The target is aspartate 1-decarboxylase, with the sequence: MMIEVLKSKLHCVRVTEANLNYMGSITIDEDLMDAANMIAGEKVHIVDNNNGERFETYIIKGERGSGCICLNGAAARKVQVGDIVIIMSYAMMDFEEAKSFKPTVVFPDSAMNKIV

The starting design is a 70-residue minibinder: SERERRENEVTLRELLAFVRQRGLSAEGTFRLLLAHFPGMSAREAVREFIRVMREEGYYAHMAALRRLAR

Predicted starting complex, target first:
């Protein structure tokens, strides 16, 4: 039986930019992507802790070490710069495999969006 | 609330796993506790984190964390 389970989570990062003039996506500092085991093009679910919005988009690589978290396109309308978001991705796997699977959950310094 | 307490405990266990994997200092751990549990006081967050640490068999930094929470 196939189930969907949490694969990766960036727990509380700060939105640094919201850009309406681009395709719907989220640009994420590549250091954060690496730490959370996320890749460009990956579908992510985003929860905004400040306003309760929930939405889905896909990842674009951001400049490594920049701390950037930029919501682009329609997603930019759901956030404000400075908001704290949780970014999650999920994987489909067999139920028995899922029992031993451990997700990658990362707790950045949200003031700087840096791995400490 | 009971639901918030359960959600916080899940997140505290995830944070502990992260702390152990990264080998974070007491100060780094304390900063993350404050930043990621805004509904808890520093004393409350450290108390709950230490409880989780003991349950998982991780004993590093306990005295330092208590001191930082003062």
């Amino acid at each position: 039986m196939m189930i969907e389970v949490l694969k990766s989570k960036l727990h509380c990062v700060r939105v640094t930019e919201a850009n309406l003039n681009y395709m719907g996506s989220i640009t994420i500092d590549e250091d954060l992507m690496d730490a959370a085991n996320m890749i460009a093009g990956e579908k992510v679910h985003i929860v905004d802790n400040n306003n309760g919005e929930r939405f889905e988009t896909y990842i674009i690589k951001g400049e490594r070490g920049s701390g950037c978290i930029c919501l682009n396109g329609a997603a930019a309308r759901k956030v404000q710069v400075g908001d704290i978001v949780i970014i999650m991705s999920y994987a489909m796997m067999d139920f028995e495999e899922a029992k031993s699977f451990k997700p990658t959950v990362v707790f950045p310094d949200s003031a700087m969006n840096k791995i400490v | 609330s009971e639901r918030e307490r359960r959600e916080n405990e899940v997140t505290l266990r995830e944070l502990l796993a992260f702390v152990r994997q990264r080998g974070l200092s007491a100060e780094g751990t304390f900063r993350l506790l404050l930043a990621h549990f805004p509904g808890m006081s520093a004393r409350e967050a450290v108390r709950e984190f230490i409880r989780v640490m003991r349950e998982e068999g991780y004993y590093a930094h306990m005295a330092a964390l208590r001191r930082l929470a003062r």

The site combines the target's strand residues Lys9, His11, Cys12, Val105 and Val106 with loop residues between Lys102 and Val116. Target Phe107 lies at its centre, surrounded by Thr11, Glu14, Leu15 and Phe18 from the binder's first helix and Leu32 and His36 from its second. Binder Glu14 and Arg31 form salt bridges with target Lys9 and Asp109, respectively. All complexes described here are modelled, and the binding outcomes are predicted from them rather than measured.

### Glu14→Gln/Phe18→Leu

The candidate Glu14→Gln/Phe18→Leu has reduced predicted binding relative to the starting design. In the original first helix, Glu14 pairs with target Lys9 and Phe18 rests against target Val106 and Phe107. Glutamine removes the charge and leucine the aromatic ring. Either loss could matter, but the candidate cannot be placed reliably on the target.

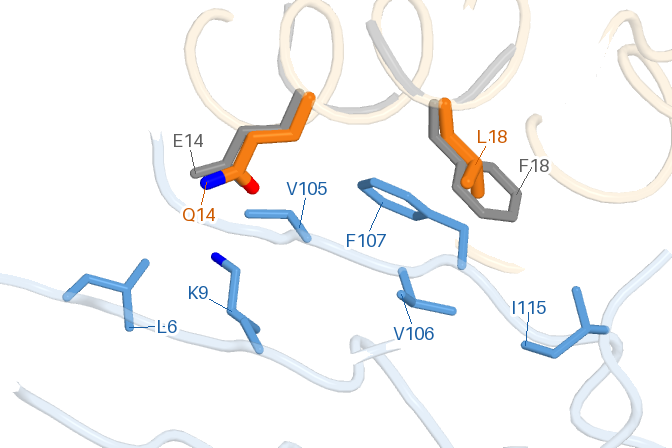
Glu14→Gln/Phe18→Leu is overlaid on the earlier pose, with old side chains in gray, new ones in orange and target residues, including Lys9, Val106 and Phe107, in blue. Only one of the repeated predictions is pictured each time, with dashes for its possible hydrogen bonds; only those that persist from model to model count as bonds in the text.

### Thr11→Val/Glu14→Trp

With Thr11→Val/Glu14→Trp, predicted binding is reduced. Binder Thr11 ordinarily touches target His11 and Phe107, and valine keeps its shape without the hydroxyl. Tryptophan puts a bulky, neutral ring in place of the acid facing target Lys9. The missing charge is a plausible cause, although the new contacts are uncertain.

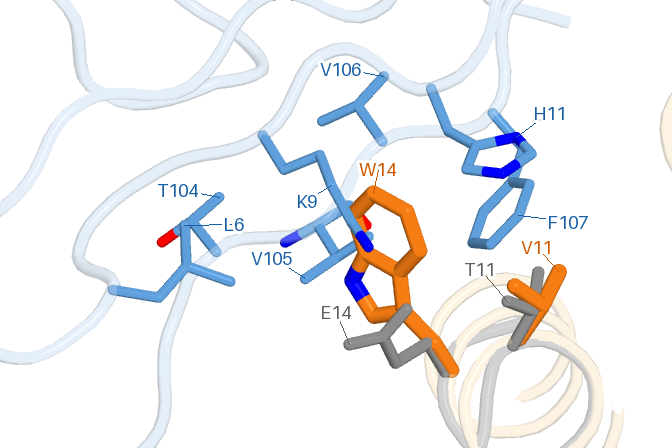
Thr11→Val/Glu14→Trp is superimposed on the earlier pose beside target Lys9, His11 and Phe107.

### Leu15→Tyr/Arg47→Glu

Leu15→Tyr/Arg47→Glu reduces predicted binding. Binder Leu15 lies against target Phe107, whereas Arg47, in the third helix, has no persistent target contact. Burying a tyrosine hydroxyl may be costly, or the charge reversal may disturb the binder itself. No dependable pose emerges to distinguish these explanations.

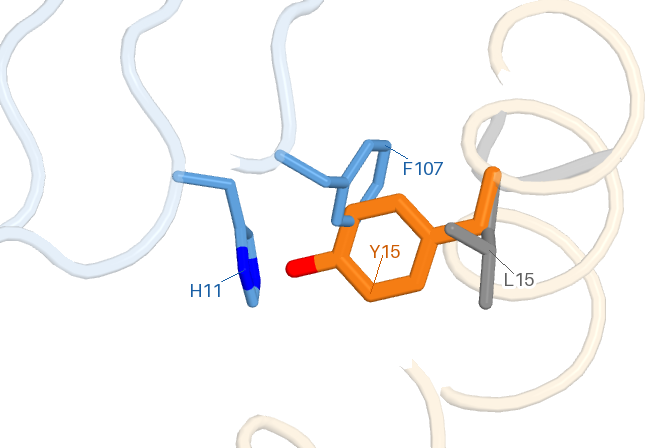
Leu15→Tyr is laid onto the earlier pose near target His11 and Phe107.

### Ile50→Glu

The single mutation Ile50→Glu leaves predicted binding essentially unchanged. Neither side chain at this third-helix position engages the target steadily, which probably explains why so different a residue is tolerated. The starting design remains the best design so far.

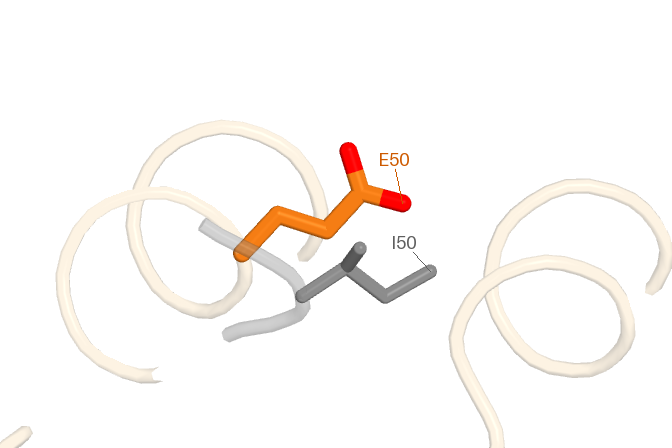
Ile50→Glu is shown with no target residue near enough to draw.

### Leu15→Phe

For Leu15→Phe, predicted binding is improved. Both side chains contact target Phe107, so the binder acquires no new partner. The likely advantage is a better fit to the existing one, since phenylalanine offers a broad aromatic surface without tyrosine's polar hydroxyl. Phe15 is carried forward.

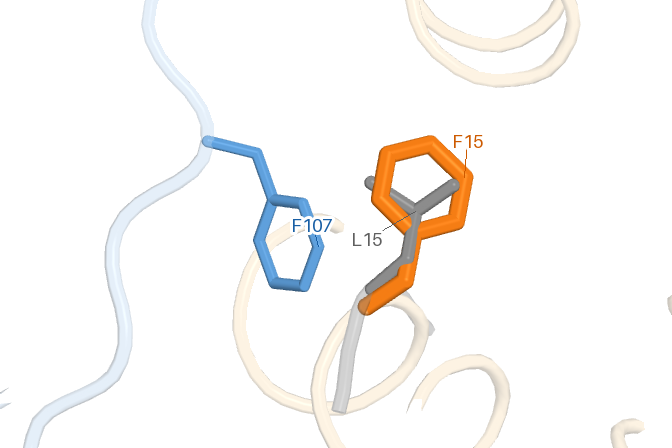
Leu15→Phe appears next to target Phe107.

### Glu14→Phe/Phe15→Val

Glu14→Phe/Phe15→Val greatly reduces predicted binding compared with the best design so far. The first helix gives up both the acid that pairs with target Lys9 and the position-15 ring that meets target Phe107. Valine may be too short to fill that space, and a ring at position 14 apparently cannot compensate, though the bound arrangement is unresolved.

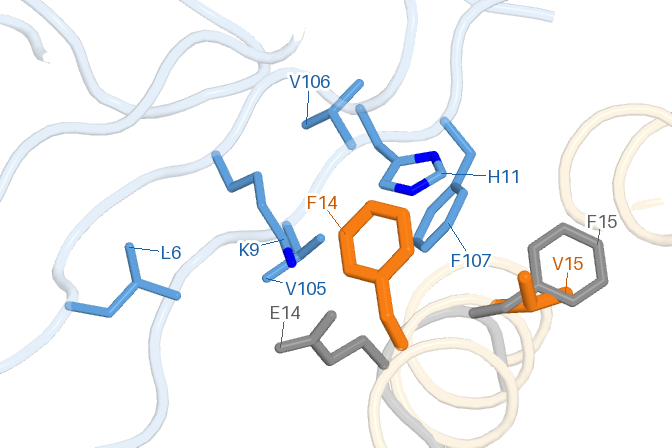
Glu14→Phe/Phe15→Val is overlaid on the earlier pose with target Lys9, Val105 and Phe107.

### Thr11→Phe/His36→Gln

When Thr11→Phe/His36→Gln is introduced, predicted binding is sharply reduced. Binder His36 hydrogen-bonds to the target's His11 side chain and the backbone of His11 and Pro108, while fitting against Cys12 and Phe107. Glutamine can form hydrogen bonds but lacks the flat ring, and phenylalanine may crowd the space that Thr11 occupies. Without a reliable pose, both explanations are tentative.

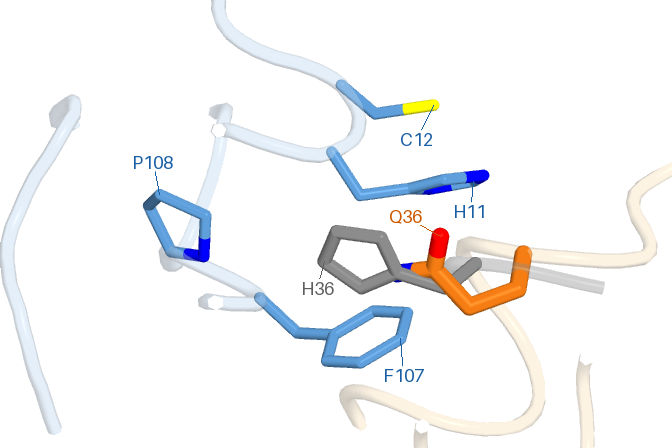
His36→Gln is shown among target His11, Cys12, Phe107 and Pro108.

### Ala35→Gln

Ala35→Gln improves predicted binding. Alanine at this second-helix position makes no lasting target contact, whereas glutamine lies against target Asp109 and hydrogen-bonds to it and to the backbone of Ser110. Binder Leu32 also gains contact with Asp109. A longer side chain ending in an amide, which can both donate and accept hydrogen bonds, seems well suited to this polar loop. Gln35 joins Phe15 in the best design so far.

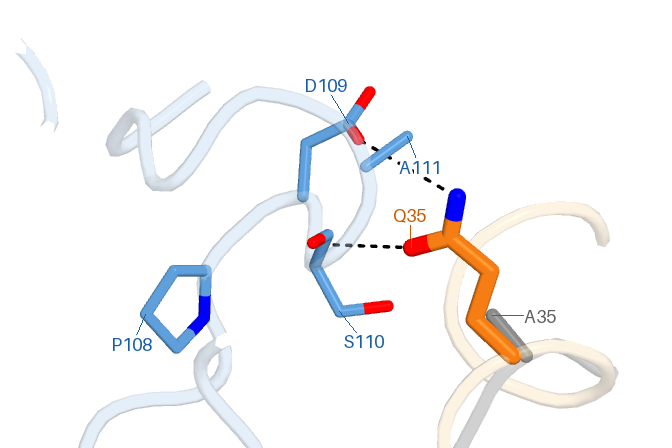
Ala35→Gln faces the target loop containing Asp109 and Ser110.

### Phe18→Met/Gln35→Thr

The pair Phe18→Met/Gln35→Thr gives much reduced predicted binding. Flexible methionine replaces the ring against target Val106 and Phe107, and threonine is probably too short to reproduce glutamine's bonds to target Asp109 and Ser110. Both helices may therefore lose their hold, but the model yields no trustworthy placement.

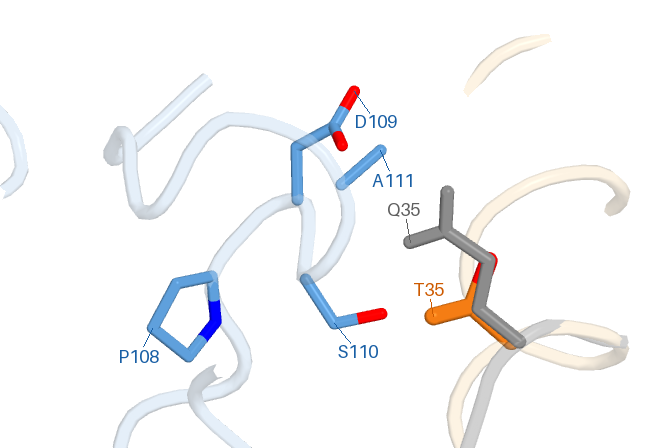
Gln35→Thr is superimposed on the earlier pose near target Asp109 and Ser110.

### Glu14→Asp/Leu32→Met

With Glu14→Asp/Leu32→Met, predicted binding is reduced. Binder Asp14 still touches target Val105 and Phe107 but loses the salt bridge to Lys9. Met32 keeps leucine's contacts with target Asp109 and Val116 and adds Phe107 and Pro108. Wider contact is thus no guarantee of improvement. The acid's reach may matter more, although methionine could carry its own cost.

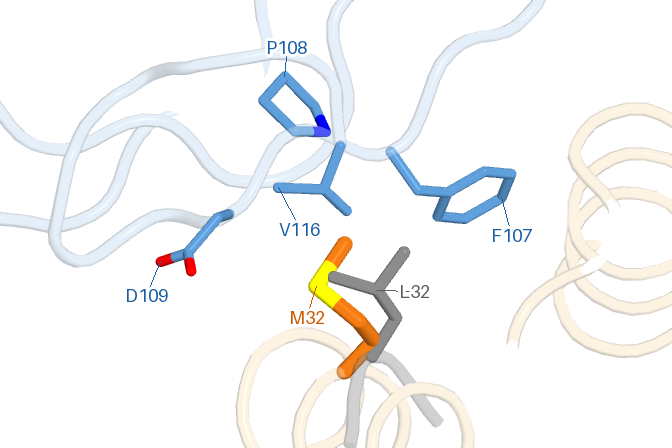
Leu32→Met is drawn with target Phe107, Pro108, Asp109 and Val116.

### Phe18→Ile

On its own, Phe18→Ile strongly reduces predicted binding. Isoleucine retains contact with target Phe107 but no longer reaches Val106, and binder Leu32 loses target Asp109. Hydrophobicity alone appears insufficient at position 18, where a broad ring may span the site and help seat the neighbouring helix.

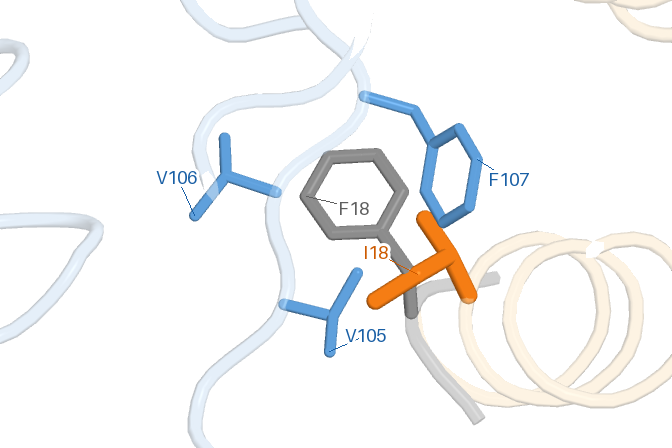
Phe18→Ile appears beside target Val105, Val106 and Phe107.

### Ala17→Asp/Phe18→Trp

The candidate Ala17→Asp/Phe18→Trp shows improved predicted binding. In the first helix, Asp17 forms a salt bridge with target Lys102, where alanine has no steady partner. Trp18 preserves the packing against target Val106 and Phe107, extends to Ile115 and hydrogen-bonds to the Phe107 backbone, which phenylalanine's ring cannot do. Binder Gln35 also settles against target Ser110. Either mutation could account for the gain, and both are retained.

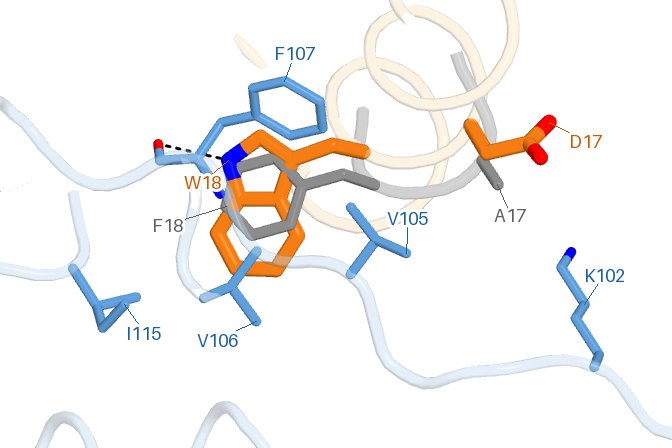
Ala17→Asp/Phe18→Trp is shown with target Lys102, Val106, Phe107 and Ile115.

### Thr11→Ile/Trp18→His

After Thr11→Ile/Trp18→His, predicted binding is greatly reduced. Binder Ile11 touches the same residues as threonine. His18 keeps the bond to the target's Phe107 backbone but falls short of Ile115, which binder Arg22 now contacts, and Gln35 loses its packing against target Ser110. The hydrogen bond may be insufficient without the large hydrophobic ring, though a penalty from isoleucine cannot be excluded.

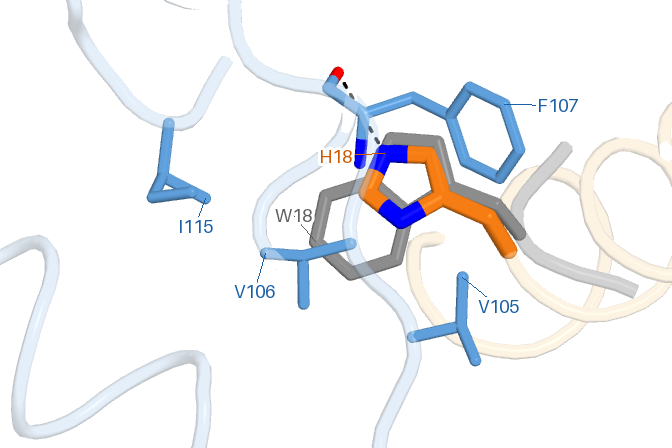
Trp18→His is drawn near target Val106, Phe107 and Ile115.

### Gly28→Asp/Ala60→Glu

Gly28→Asp/Ala60→Glu improves predicted binding. Asp28, in the second helix, adds a contact with target Val116, while position 60, in a loop, has no stable target contact before or after. An acid touching valine does not readily explain the result. Replacing glycine may steady the helix, or the added negative charge may help. Both mutations enter the best design so far.

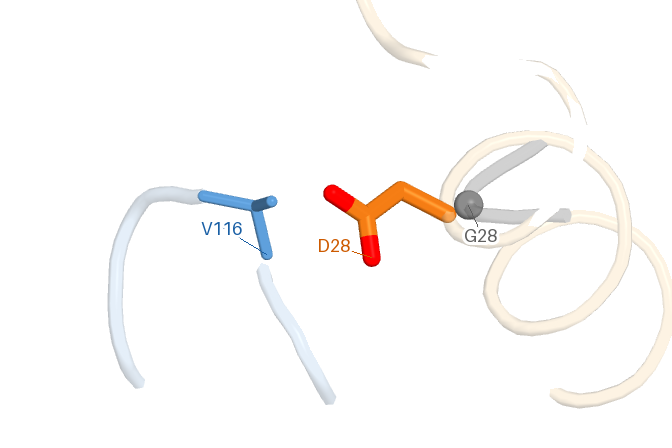
Gly28→Asp appears alongside target Val116.

### Leu32→Arg/His36→Leu

For Leu32→Arg/His36→Leu, predicted binding is severely reduced. Binder Arg32 gains a hydrogen bond to the target's Phe107 backbone, but Leu36 loses all of histidine's hydrogen bonds and its contacts with target Cys12 and Pro108. Elsewhere, binder Thr11, Asp17 and Leu24 part from target Phe107, Lys102 and Val116, respectively. Such scattered losses suggest that the whole binder sits differently.

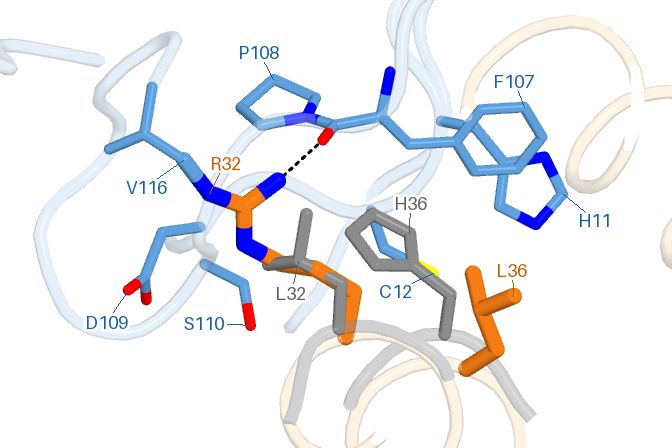
Leu32→Arg/His36→Leu is shown amid target His11, Cys12, Phe107, Pro108 and Val116.

### Trp18→Glu/His36→Asn

Trp18→Glu/His36→Asn leaves predicted binding greatly reduced. Binder Glu18 still contacts target Val106 and Phe107, including the backbone bond, but misses Ile115. Asn36 keeps only a hydrogen bond to target His11 and contact with Phe107. Binder Arg22 replaces Leu24 in packing against target Val116, and Gln35 no longer rests on target Ser110. Smaller polar groups probably cover this surface poorly, and a charge among hydrophobic residues is costly to bury.

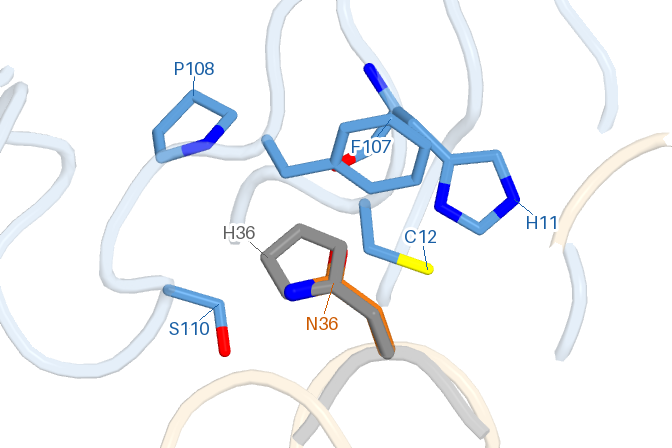
His36→Asn is drawn with target His11, Cys12, Phe107 and Pro108.

### Thr11→Phe

Made alone, Thr11→Phe reduces predicted binding. Threonine fits against target His11 and Phe107, whereas phenylalanine only grazes Phe107, suggesting that the ring cannot use the same space. The reduction is smaller than with Thr11→Phe/His36→Gln, which points to an additional cost of replacing His36, although the parent designs differ.

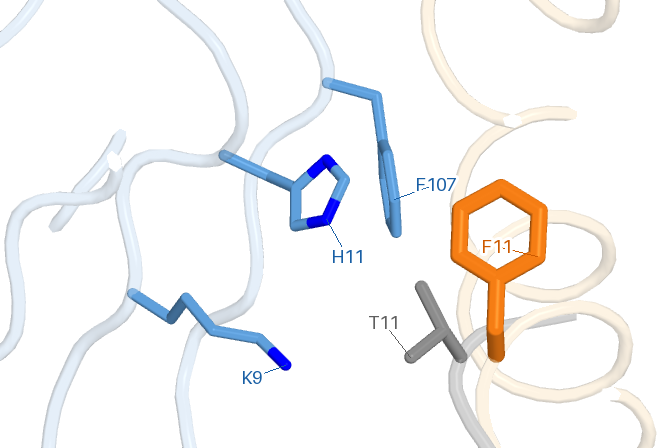
Thr11→Phe appears near target Lys9, His11 and Phe107.

### The resulting design and its interface

The best design overall carries Leu15→Phe/Ala17→Asp/Phe18→Trp/Gly28→Asp/Ala35→Gln/Ala60→Glu. Its predicted binding is greatly improved over the start, and its interface is modelled with confidence.

Its sequence is: SERERRENEVTLREFLDWVRQRGLSAEDTFRLLLQHFPGMSAREAVREFIRVMREEGYYEHMAALRRLAR

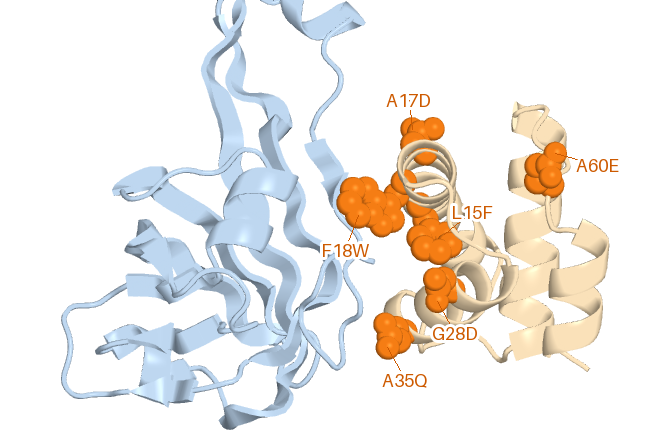
The final complex shows the target in pale blue and the binder in pale orange, with side chains that differ from the start as orange spheres.

The predictions favor a binder that encloses target Phe107 with rings and secures the edges with polar contacts. Phenylalanine suits binder position 15. Position 18 appears to need a large aromatic residue, with tryptophan reaching both target Ile115 and the Phe107 backbone. Histidine at 36 combines packing with hydrogen bonds to target His11 and Pro108.

Around this centre, the favored design has compact threonine at 11, leucine at 32 and glutamine at 35, long enough to reach target Asp109 and Ser110. Binder Glu14, Asp17 and Arg31 complement target Lys9, Lys102 and Asp109, while binder Arg22, Leu24 and Asp28 meet target Val116, although their individual contributions are not isolated.

The predictions argue most directly against isoleucine at 18 and phenylalanine at 11. Paired mutations also caution against shortening or neutralising Glu14, shrinking the side chains at 15, 18 or 35, and replacing His36.